# Nanobody variants against an ArsR family transcriptional regulator from Haladaptatus

## The surface under the binder

The target is an ArsR family transcriptional regulator from Haladaptatus, one of a family of DNA-binding proteins. The nanobody covers a surface built from two helical stretches and the loops beside them. One stretch, Q28 to D36, carries the acids D32 and D36 and the base K31. The other, R115 to Q121, offers L118 and Y119, with V122 and E123 just beyond. Between them lies the L53 to V57 segment, where P55 and D56 are exposed.

In the starting design, CDR1 faces the first helix, CDR2 sits over P55 and D56, and CDR3 reaches towards R115, L118 and Y119. Framework residues add contacts at the edge: the binder's K64 pairs with the target's E123, for example.

All structures and outcomes here are computed: a prediction model's view of the interface, not a laboratory assay, sorts the variants. Residues are numbered sequentially along each chain, not by an antibody scheme.

Target sequence: MSQGAGVRPNDESNHFDVFEVFDVITQQTRKDLIADIVGHPKGMPSMKELQYLNPDVDRTTILGHLRKLMDANVVDSVAFPDGQRPDEGPYKFYYITERARELFDKNGIFDPDVRRPLYAQVEKPADVKHAEELARPQLE

Starting nanobody sequence: DVQLVESGGGLVQPGGSLRLSCAASESILSLNRMAWYRQGPGEQRELVAVIFSNGSTSYADSVKGRFTISRDNAKNMVYLLMSNLRPEDTAVYYCNRLFSAPWGQGTQVTVSS

Predicted complex (target, then binder):
């Protein structure tokens, strides 16, 4: 059913429950994934980059954790449009939502100024470096 | 958050060995990736070694072949065995989860003839 006159009931894009957010970010793998996204020089790692930093967690498990973070509006994804996908390298990327960034800043957690220099020091093979350097699609 | 306390630093001669210890205040069984960092005088903190829960490890090029990171989940300990130490290894060494803050006090390693 389409939106009624003037007012939308609870819209998923407007949902941001602080208690739900803190619940989902207490799990260690999800903390690690948030730290990886925050530490990325573009703030937008691909799955390839997340897998490299989490070699003890399989891809399906990483995806499940990302979905929980996305359901809580902590993380979102963006992809190149069809026809703009690079021939090599990833086409989909994950980032921290604006509302989650604000909450983290208010609470002094997941500070990018702390994490980015540390992320930059991790030795990465050429394919992971390529994924890191690839331009990101526009969010709009 | 898990509290982490570093120890085992000291003054050693070049070519010597030292084992650093990192004691966790609670179980580290669920901690996927633990790291040692170091910070020399006037330098930025640098990553030295990482150990993952599956036992895999990664090292900075400057310490490969000389340093070994390990973990003992039963004792809630992470270790850094440093061999063939050089003056440039002089730094305060910190243990933490990879990419995490805040930092503990660290443990000073001084390599001097």
């Amino acid at each position: 059913m389409s939106q009624g006159a003037g007012v939308r009931p609870n819209d998923e894009s407007n949902h941001f429950d602080v208690f739900e957010v803190f619940d989902v970010i207490t799990q260690q793998t999800r903390k690690d994934l948030i730290a990886d996204i925050v530490g990325h020089p573009k703030g937008m790692p691909s799955m390839k980059e997340l897998q490299y930093l989490n070699p003890d967690v399989d891809r399906t498990t990483i995806l499940g954790h990302l979905r929980k973070l996305m359901d809580a509006n902590v993380v979102d994804s963006v992809a190149f449009p069809d026809g703009q996908r690079p021939d090599e390298g990833p086409y989909k990327f994950y980032y921290i939502t604006e509302r989650a960034r604000e909450l983290f800043d208010k609470n002094g957690i997941f500070d990018p100024d702390v994490r980015r220099p540390l992320y930059a020091q991790v030795e990465k093979p050429a394919d992971v470096k390529h994924a890191e350097e690839l331009a990101r699609p526009q969010l709009e | 958050d898990v509290q982490l306390v570093e120890s085992g630093g000291g003054l050693v001669q070049p070519g010597g060995s030292l084992r650093l210890s990192c004691a966790a205040s609670e179980s580290i069984l669920s901690l996927n990736r633990m790291a040692w960092y170091r910070q020399g005088p006037g330098e930025q903190r640098e990553l030295v070694a990482v150990i993952f829960s599956n036992g895999s490890t990664s090292y900075a090029d400057s310490v490969k072949g000389r340093f070994t990171i390990s973990r003992d989940n039963a004792k809630n300990m992470v270790y850094l065995l440093m061999s063939n130490l050089r003056p440039e290894d002089t730094a305060v060494y910190y243990c933490n989860r990879l990419f995490s803050a805040p930092w503990g006090q660290g443990t000073q390693v001084t390599v001097s003839s």

## R33Y and F52L

The first variant changes two binder residues. R33, in CDR1, forms salt bridges with the target's D32 and D36 and hydrogen bonds to the backbone of D32 and L53. F52, in CDR2, rests against P55. Together, R33Y and F52L are expected to reduce affinity sharply, so the starting design stays the best so far. The model no longer places the binder with confidence, leaving no new contacts to read. A likely factor is that tyrosine lacks the positive charge that R33 offers the two acids, although the pair does not separate the two mutations.

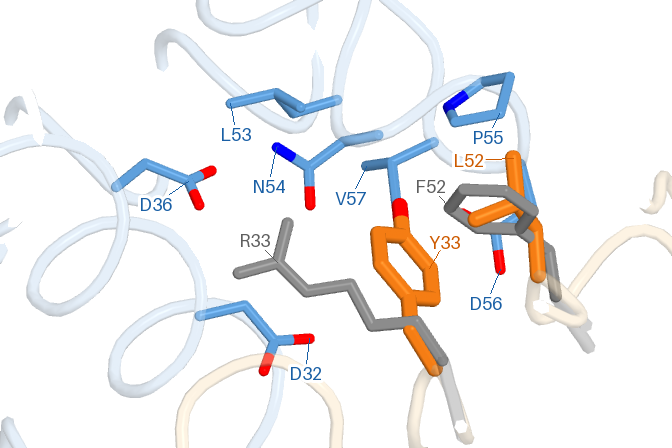
Close-up of R33Y and F52L laid onto the earlier design's pose, with old side chains in gray, new ones in orange and target residues, including D32, D36, L53 and P55, in blue. The close-ups each come from a single predicted structure, whose polar contacts are dashed; a bond that most other predictions lack is treated as absent in the text.

## L31K and R33Y

Here R33Y returns with a different partner. L31, also in CDR1, only grazes the target's Q28, while R33 holds D32 and D36 as before. The combination is expected to hurt badly, and the starting design is kept. Again the binder has no reliable predicted placement. The lysine at 31 brings a positive charge, but it does not make up for the one removed at 33, which may be better placed to meet the acids.

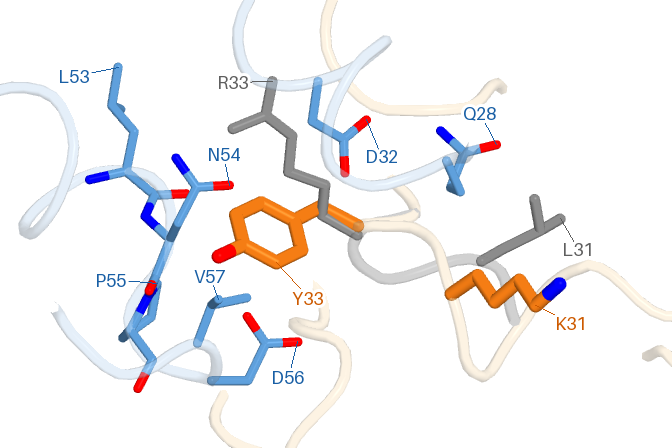
Close-up of L31K and R33Y laid onto the earlier design's pose, with the target's Q28, D32 and L53 among the residues drawn.

## N32D

N32, between those two CDR1 positions, hydrogen-bonds to the target's T29 and D32. The mutation N32D is expected to leave affinity about where it was, and it is not carried forward. The new aspartate sits close to the target's own D32, a pairing of like charges, and W103 of the binder loses its contact with L118. R97 is also no longer close to K31, which removes another like-charge pairing. These changes pull in different directions, and the contacts alone do not show why they roughly cancel.

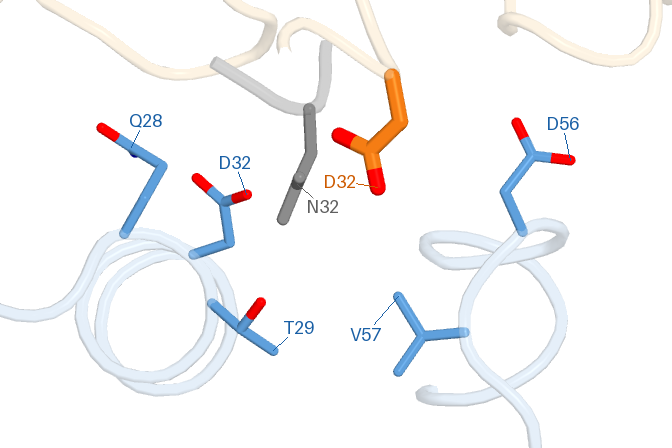
Close-up of N32D, with the target's Q28, T29, D32, D56 and V57 drawn.

## S53P and S100R

This variant touches two loops. S53, in CDR2, hydrogen-bonds to D56 through both its backbone and its side chain; S100, in CDR3, lies at the margin of R115. The pair S53P and S100R is expected to reduce affinity, and the best design so far is unchanged. No dependable pose comes with it. Proline lacks serine's hydroxyl and arginine brings a positive charge towards R115, so either mutation could contribute; the test cannot say which does.

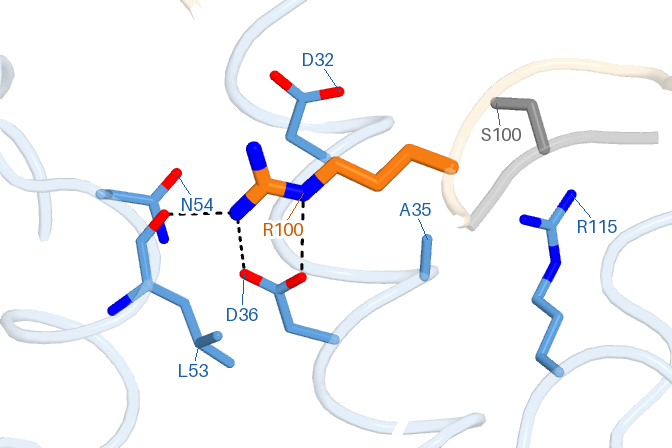
Close-up of S100R, with R115, D32, A35, D36, L53 and N54 of the target drawn.

## F52P

F52 now changes alone. Its aromatic ring lies against the target's P55. F52P is expected to hurt severely, and phenylalanine is retained. The prediction fails to settle on a trustworthy pose. Because nothing else differs, the loss can be assigned to this position, where proline offers a smaller, non-aromatic surface to P55.

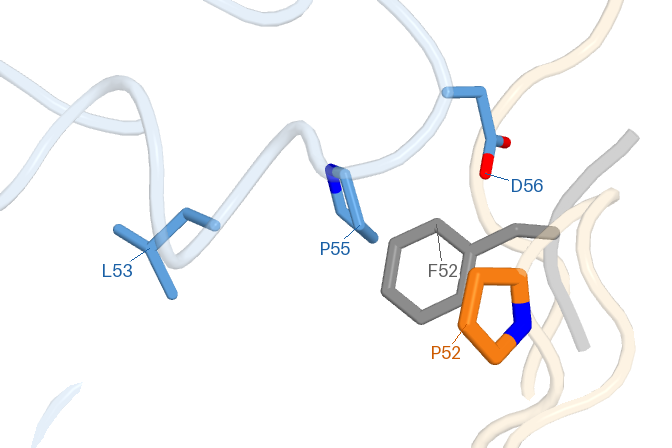
Close-up of F52P, with the target's L53, P55 and D56 drawn.

## L31I and F99R

L31 makes its slight contact with Q28, whereas F99, in CDR3, is buried among L53, L118, Y119 and V122 and hydrogen-bonds through its backbone to R115. Changing both, as L31I and F99R, is expected to reduce affinity drastically; neither mutation is kept. The binder's position becomes uncertain in the model. Placing a charged arginine among largely nonpolar neighbors, and near the positive R115, is the likelier problem, though L31I is not tested separately.

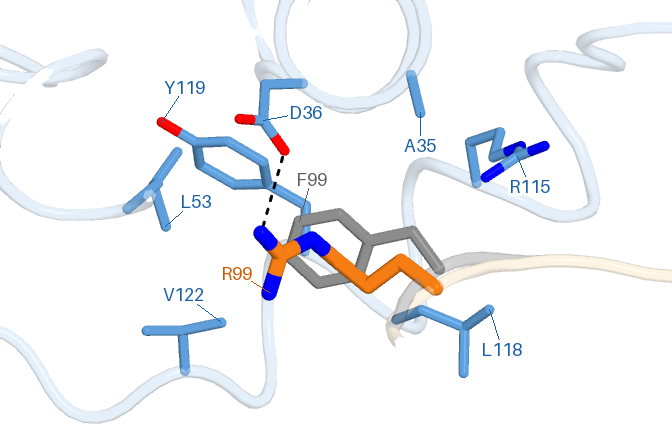
Close-up of F99R, with the target's L53, R115, L118, Y119 and V122 among the residues drawn.

## S53A and S100G

The same two positions as in S53P and S100R now receive small residues. S53 still bonds to D56 through backbone and side chain, and S100 still just reaches R115. S53A with S100G is expected to enhance affinity strongly, and this variant becomes the best design so far. A53 keeps the backbone hydrogen bond to D56 and rests against that residue; G100 touches R115 as lightly as serine did. The contacts do not account for so large a gain, nor do they divide it between the two mutations.

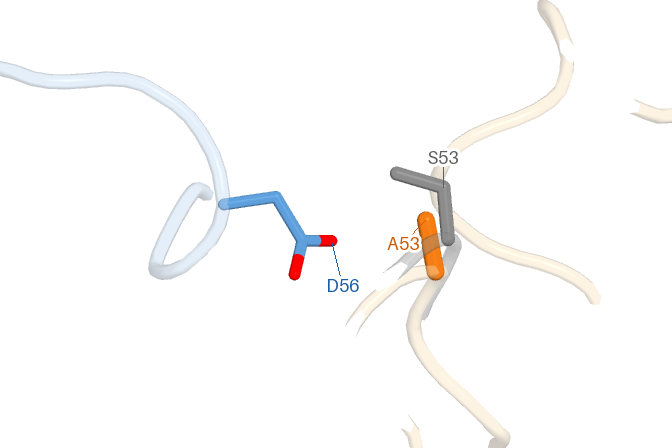
Close-up of S53A, with the target's D56 drawn.

## N54K

Next to the new A53, N54 lies against the target's D56. The mutation N54K is expected to help, by a clear but more modest margin, and it is carried forward. K54 stays against D56 and adds a hydrogen bond from its backbone. Lysine's positive charge beside an acid plausibly favors the exchange.

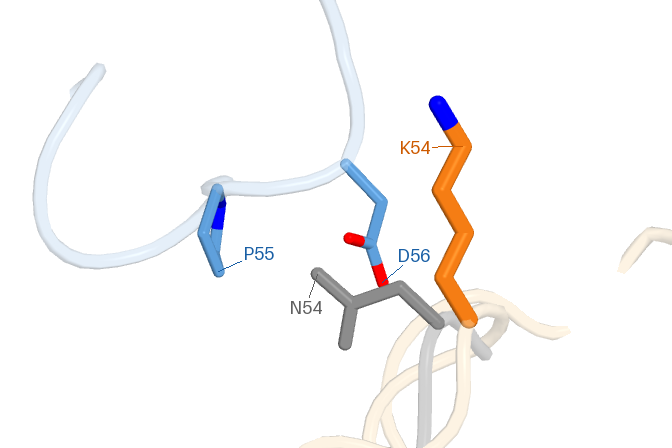
Close-up of N54K, with the target's P55 and D56 drawn.

## R33N and R97Q

Two arginines are replaced together. R33 retains its salt bridges to D32 and D36, while R97, in CDR3, hydrogen-bonds to Q28 but sits near the like-charged K31. R33N with R97Q is expected to hurt greatly, and both arginines stay. No confident arrangement of the complex is predicted. Asparagine and glutamine are polar but uncharged, so the variant gives up two positive charges facing an acidic stretch; the pair does not show how much each matters.

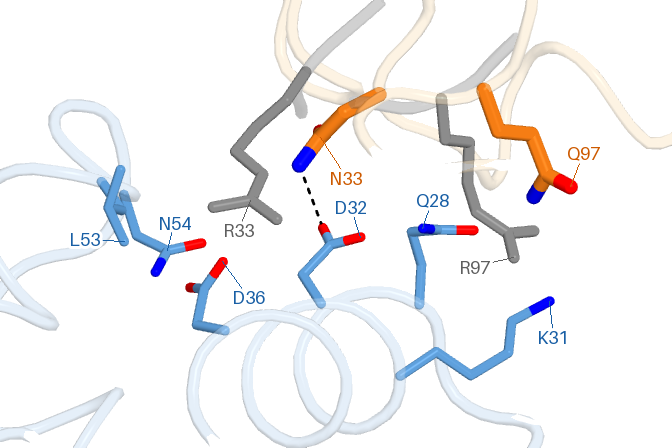
Close-up of R33N and R97Q, with the target's Q28, K31, D32 and D36 among the residues drawn.

## F99E

F99 is now altered on its own. In the best design so far it contacts L118, Y119 and V122 and keeps its backbone hydrogen bond to R115. F99E is expected to reduce affinity very markedly, and F99 remains. The whole pose shifts: E99 lies against R115 and hydrogen-bonds to Q28, but comes close to the acid D32. Contacts from D1 to K31 and from L31 to Q28 disappear, as does A53's backbone bond to D56, while N32, F52 and G55 pick up others. The simplest inference is that a charged side chain cannot replace a nonpolar ring here.

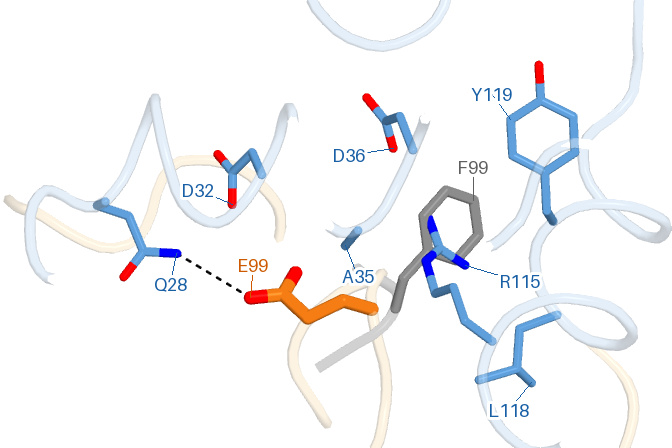
Close-up of F99E, with the target's Q28, D32, R115, L118 and Y119 among the residues drawn.

## A53I and A101E

A53 holds D56 through its backbone and lies against it; A101, in CDR3, skims R115. Together, A53I and A101E are expected to improve affinity, and the variant becomes the best design so far. I53 preserves both contacts with D56. E101 forms a salt bridge with R115, hydrogen-bonds to the backbone of F110 and rests against I109, while R97 gains a salt bridge with D32. Opposite charges at E101 and R115 offer a natural explanation, but the contribution of A53I remains unseparated.

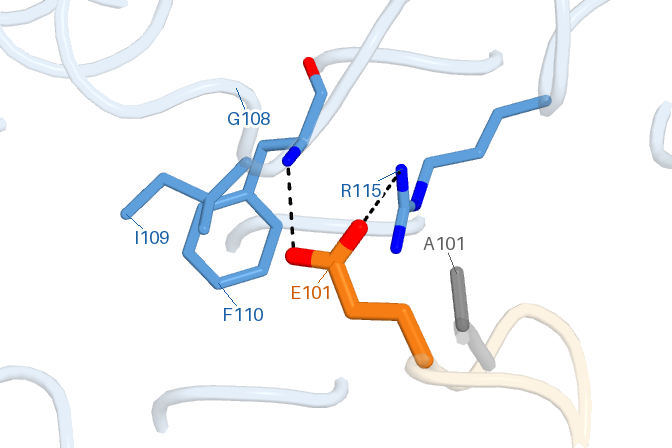
Close-up of A101E, with the target's G108, I109, F110 and R115 drawn.

## S30T

S30, at the outer part of CDR1's contact, meets only the edge of Q28. S30T is expected to make essentially no difference, and serine is kept. T30 touches Q28 just as lightly. Threonine is also a small hydroxyl-bearing residue, which fits the flat result.

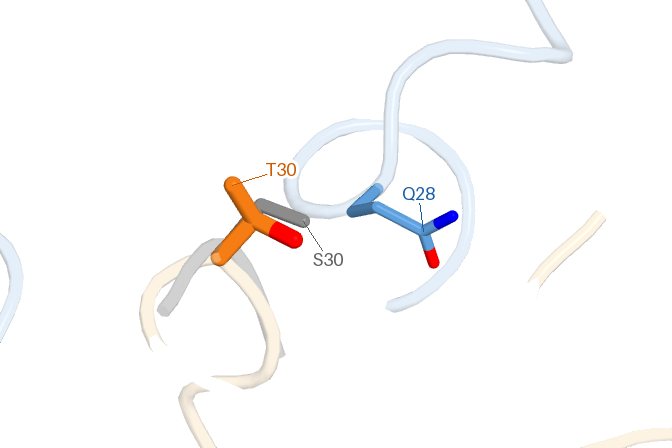
Close-up of S30T, with the target's Q28 drawn.

## L31M and F99Y

L31 now lies more fully against Q28, and F99 occupies its site beside L118, Y119 and V122. L31M and F99Y together are expected to hurt heavily, so both original residues stay. M31 has a weaker contact with Q28. Y99 keeps F99's contacts and adds A35, yet E101 loses I109 and the F110 backbone, and W103 loses L118. Tyrosine's extra polar hydroxyl may fit poorly among nonpolar neighbors, though L31M could share the blame.

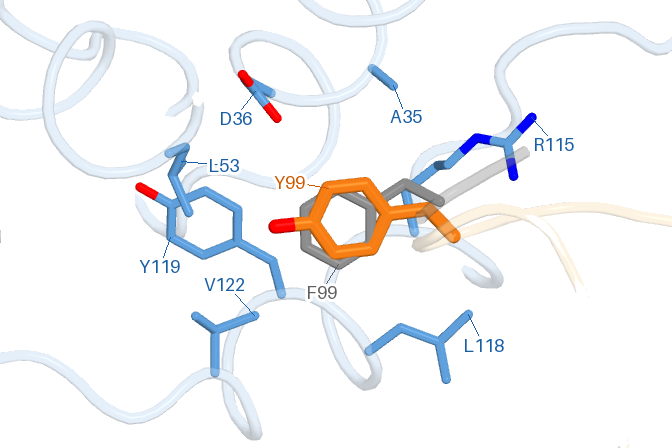
Close-up of F99Y, with the target's A35, R115, L118, Y119 and V122 among the residues drawn.

## I53P and K54N

Both CDR2 residues changed here rest against D56, and each gives it a backbone hydrogen bond. I53P with K54N is expected to reduce affinity strongly; I53 and K54 are retained. P53 still lies against D56, but N54 moves to P55 and both backbone bonds vanish. Contacts of D1, L31 and N32 with the first helix are lost too, despite new ones from F52 to L53 and from S58 to the backbone of E123. Weaker polar attachment to D56 is a reasonable explanation for the pair as a whole.

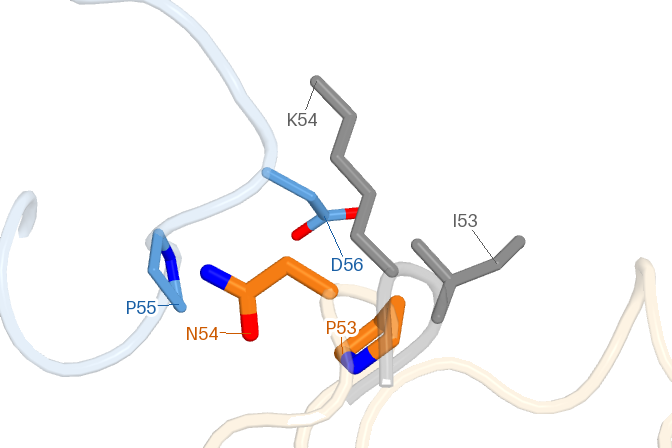
Close-up of I53P and K54N, with the target's P55 and D56 drawn.

## S58K

S58, at the far end of CDR2, comes just within reach of the target's E123. S58K is expected to leave affinity nearly unchanged and is not adopted. Instead of engaging E123, K58 lies against the target's Y52 and hydrogen-bonds to it. Why these added contacts bring no predicted benefit is not evident from the interface.

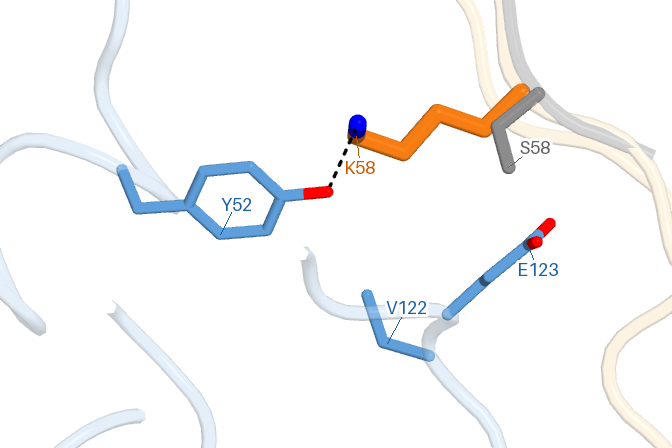
Close-up of S58K, with the target's Y52, V122 and E123 drawn.

## K54G and F99W

K54 contacts D56 with its side chain and backbone, and F99 fills the space near L118, Y119 and V122. K54G combined with F99W is expected to hurt profoundly, and neither is carried forward. G54 keeps only the backbone bond, and I53 loses its own. W99 gains contacts with A35, D36 and R115, including a hydrogen bond to D36, so a simple tally of contacts does not explain the result. Tryptophan's larger size may strain the fit, while glycine removes a positive charge near D56.

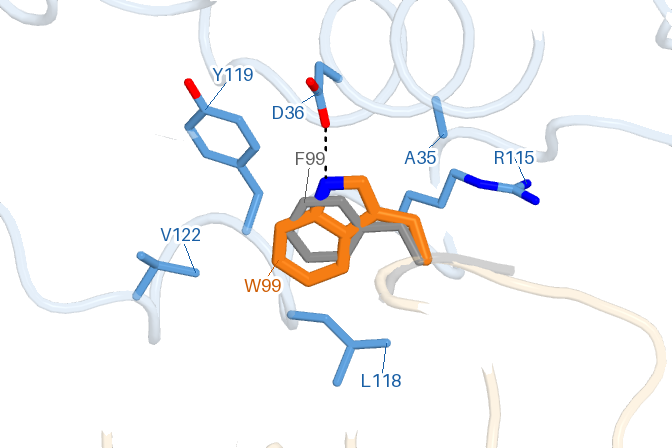
Close-up of F99W, with the target's A35, D36, R115, L118, Y119 and V122 drawn.

## R33L

R33 is replaced without a partner. It still forms salt bridges with D32 and D36 and hydrogen bonds to the backbone of D32 and L53. R33L is expected to reduce affinity severely, and arginine stays. The predicted pose is lost. This single mutation ties the effect to position 33, where leucine can supply neither charge nor side-chain hydrogen bonds.

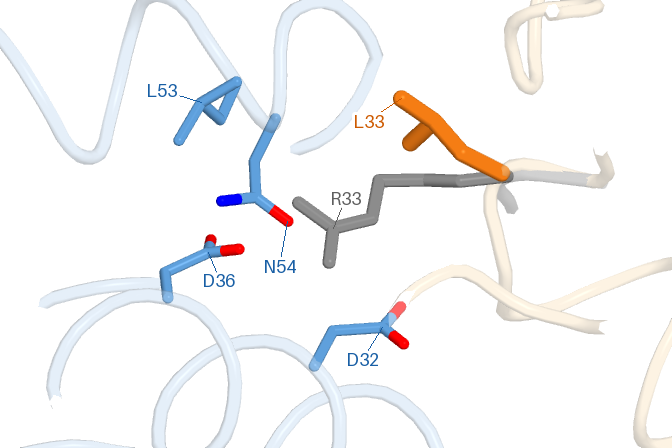
Close-up of R33L laid onto the earlier design's pose, with the target's D32, D36, L53 and N54 drawn.

## N32D and R97L

N32 hydrogen-bonds to T29, and R97 now forms a salt bridge with D32 and a hydrogen bond to Q28 while lying along K31. N32D with R97L is expected to hurt, and the best design so far stands. D32 of the binder again faces D32 of the target, and L97 merely brushes Q28; F99 and E101 gain contact with R115. Since N32D alone is nearly neutral in the starting design, losing R97's charge is the likelier cause, though R97L is not tested alone.

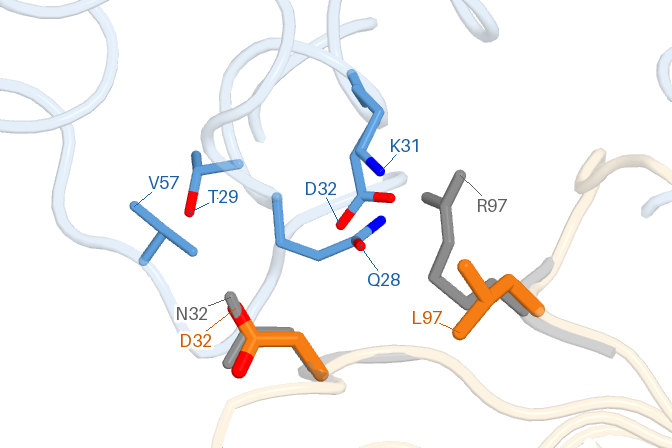
Close-up of N32D and R97L, with the target's Q28, T29, K31, D32 and V57 drawn.

## The final design

The overall best is the variant that adds A53I and A101E to the earlier S53A, S100G and N54K. Relative to the start it carries S53I, N54K, S100G and A101E, and it is expected to bind far more strongly.

Final nanobody sequence: DVQLVESGGGLVQPGGSLRLSCAASESILSLNRMAWYRQGPGEQRELVAVIFIKGSTSYADSVKGRFTISRDNAKNMVYLLMSNLRPEDTAVYYCNRLFGEPWGQGTQVTVSS

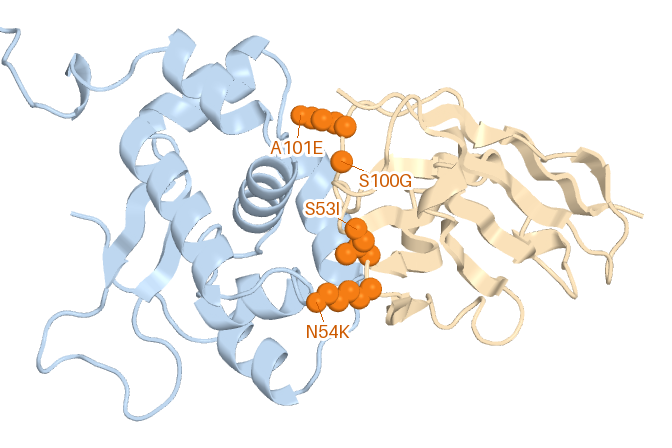
The whole final complex, with the target in pale blue, the binder in pale orange and the side chains that differ from the start shown as orange spheres.

## What this target wants from a binder

The predictions favor a positive, hydrogen-bonding side chain facing D32 and D36. Arginine at position 33 fills that role, and every replacement tried there is expected to cost heavily, including leucine on its own. A positive residue at 97 also looks useful, but its replacements were only tested in pairs.

Beside L118, Y119 and V122, they favor phenylalanine at 99. Glutamate alone is strongly disfavored; arginine, tyrosine and tryptophan also fare badly, each alongside another mutation. At 52, an aromatic ring against P55 is favored: proline alone is costly, and leucine appears only in a losing pair.

Around D56, lysine at 54 is preferred to asparagine. Position 53 accepts serine, alanine or isoleucine, all of which keep a backbone hydrogen bond to D56, while proline appears only in losing pairs. Near R115, an acid at 101 is promising, with its share of the gain unresolved, and glycine at 100 belongs to a winning pair whereas arginine belongs to a losing one.

Positions 30 and 58 seem tolerant of the single changes tried, and N32D alone is nearly neutral. What the predictions advise against is removing the charge at 33, putting charge at 99, or placing proline at 52.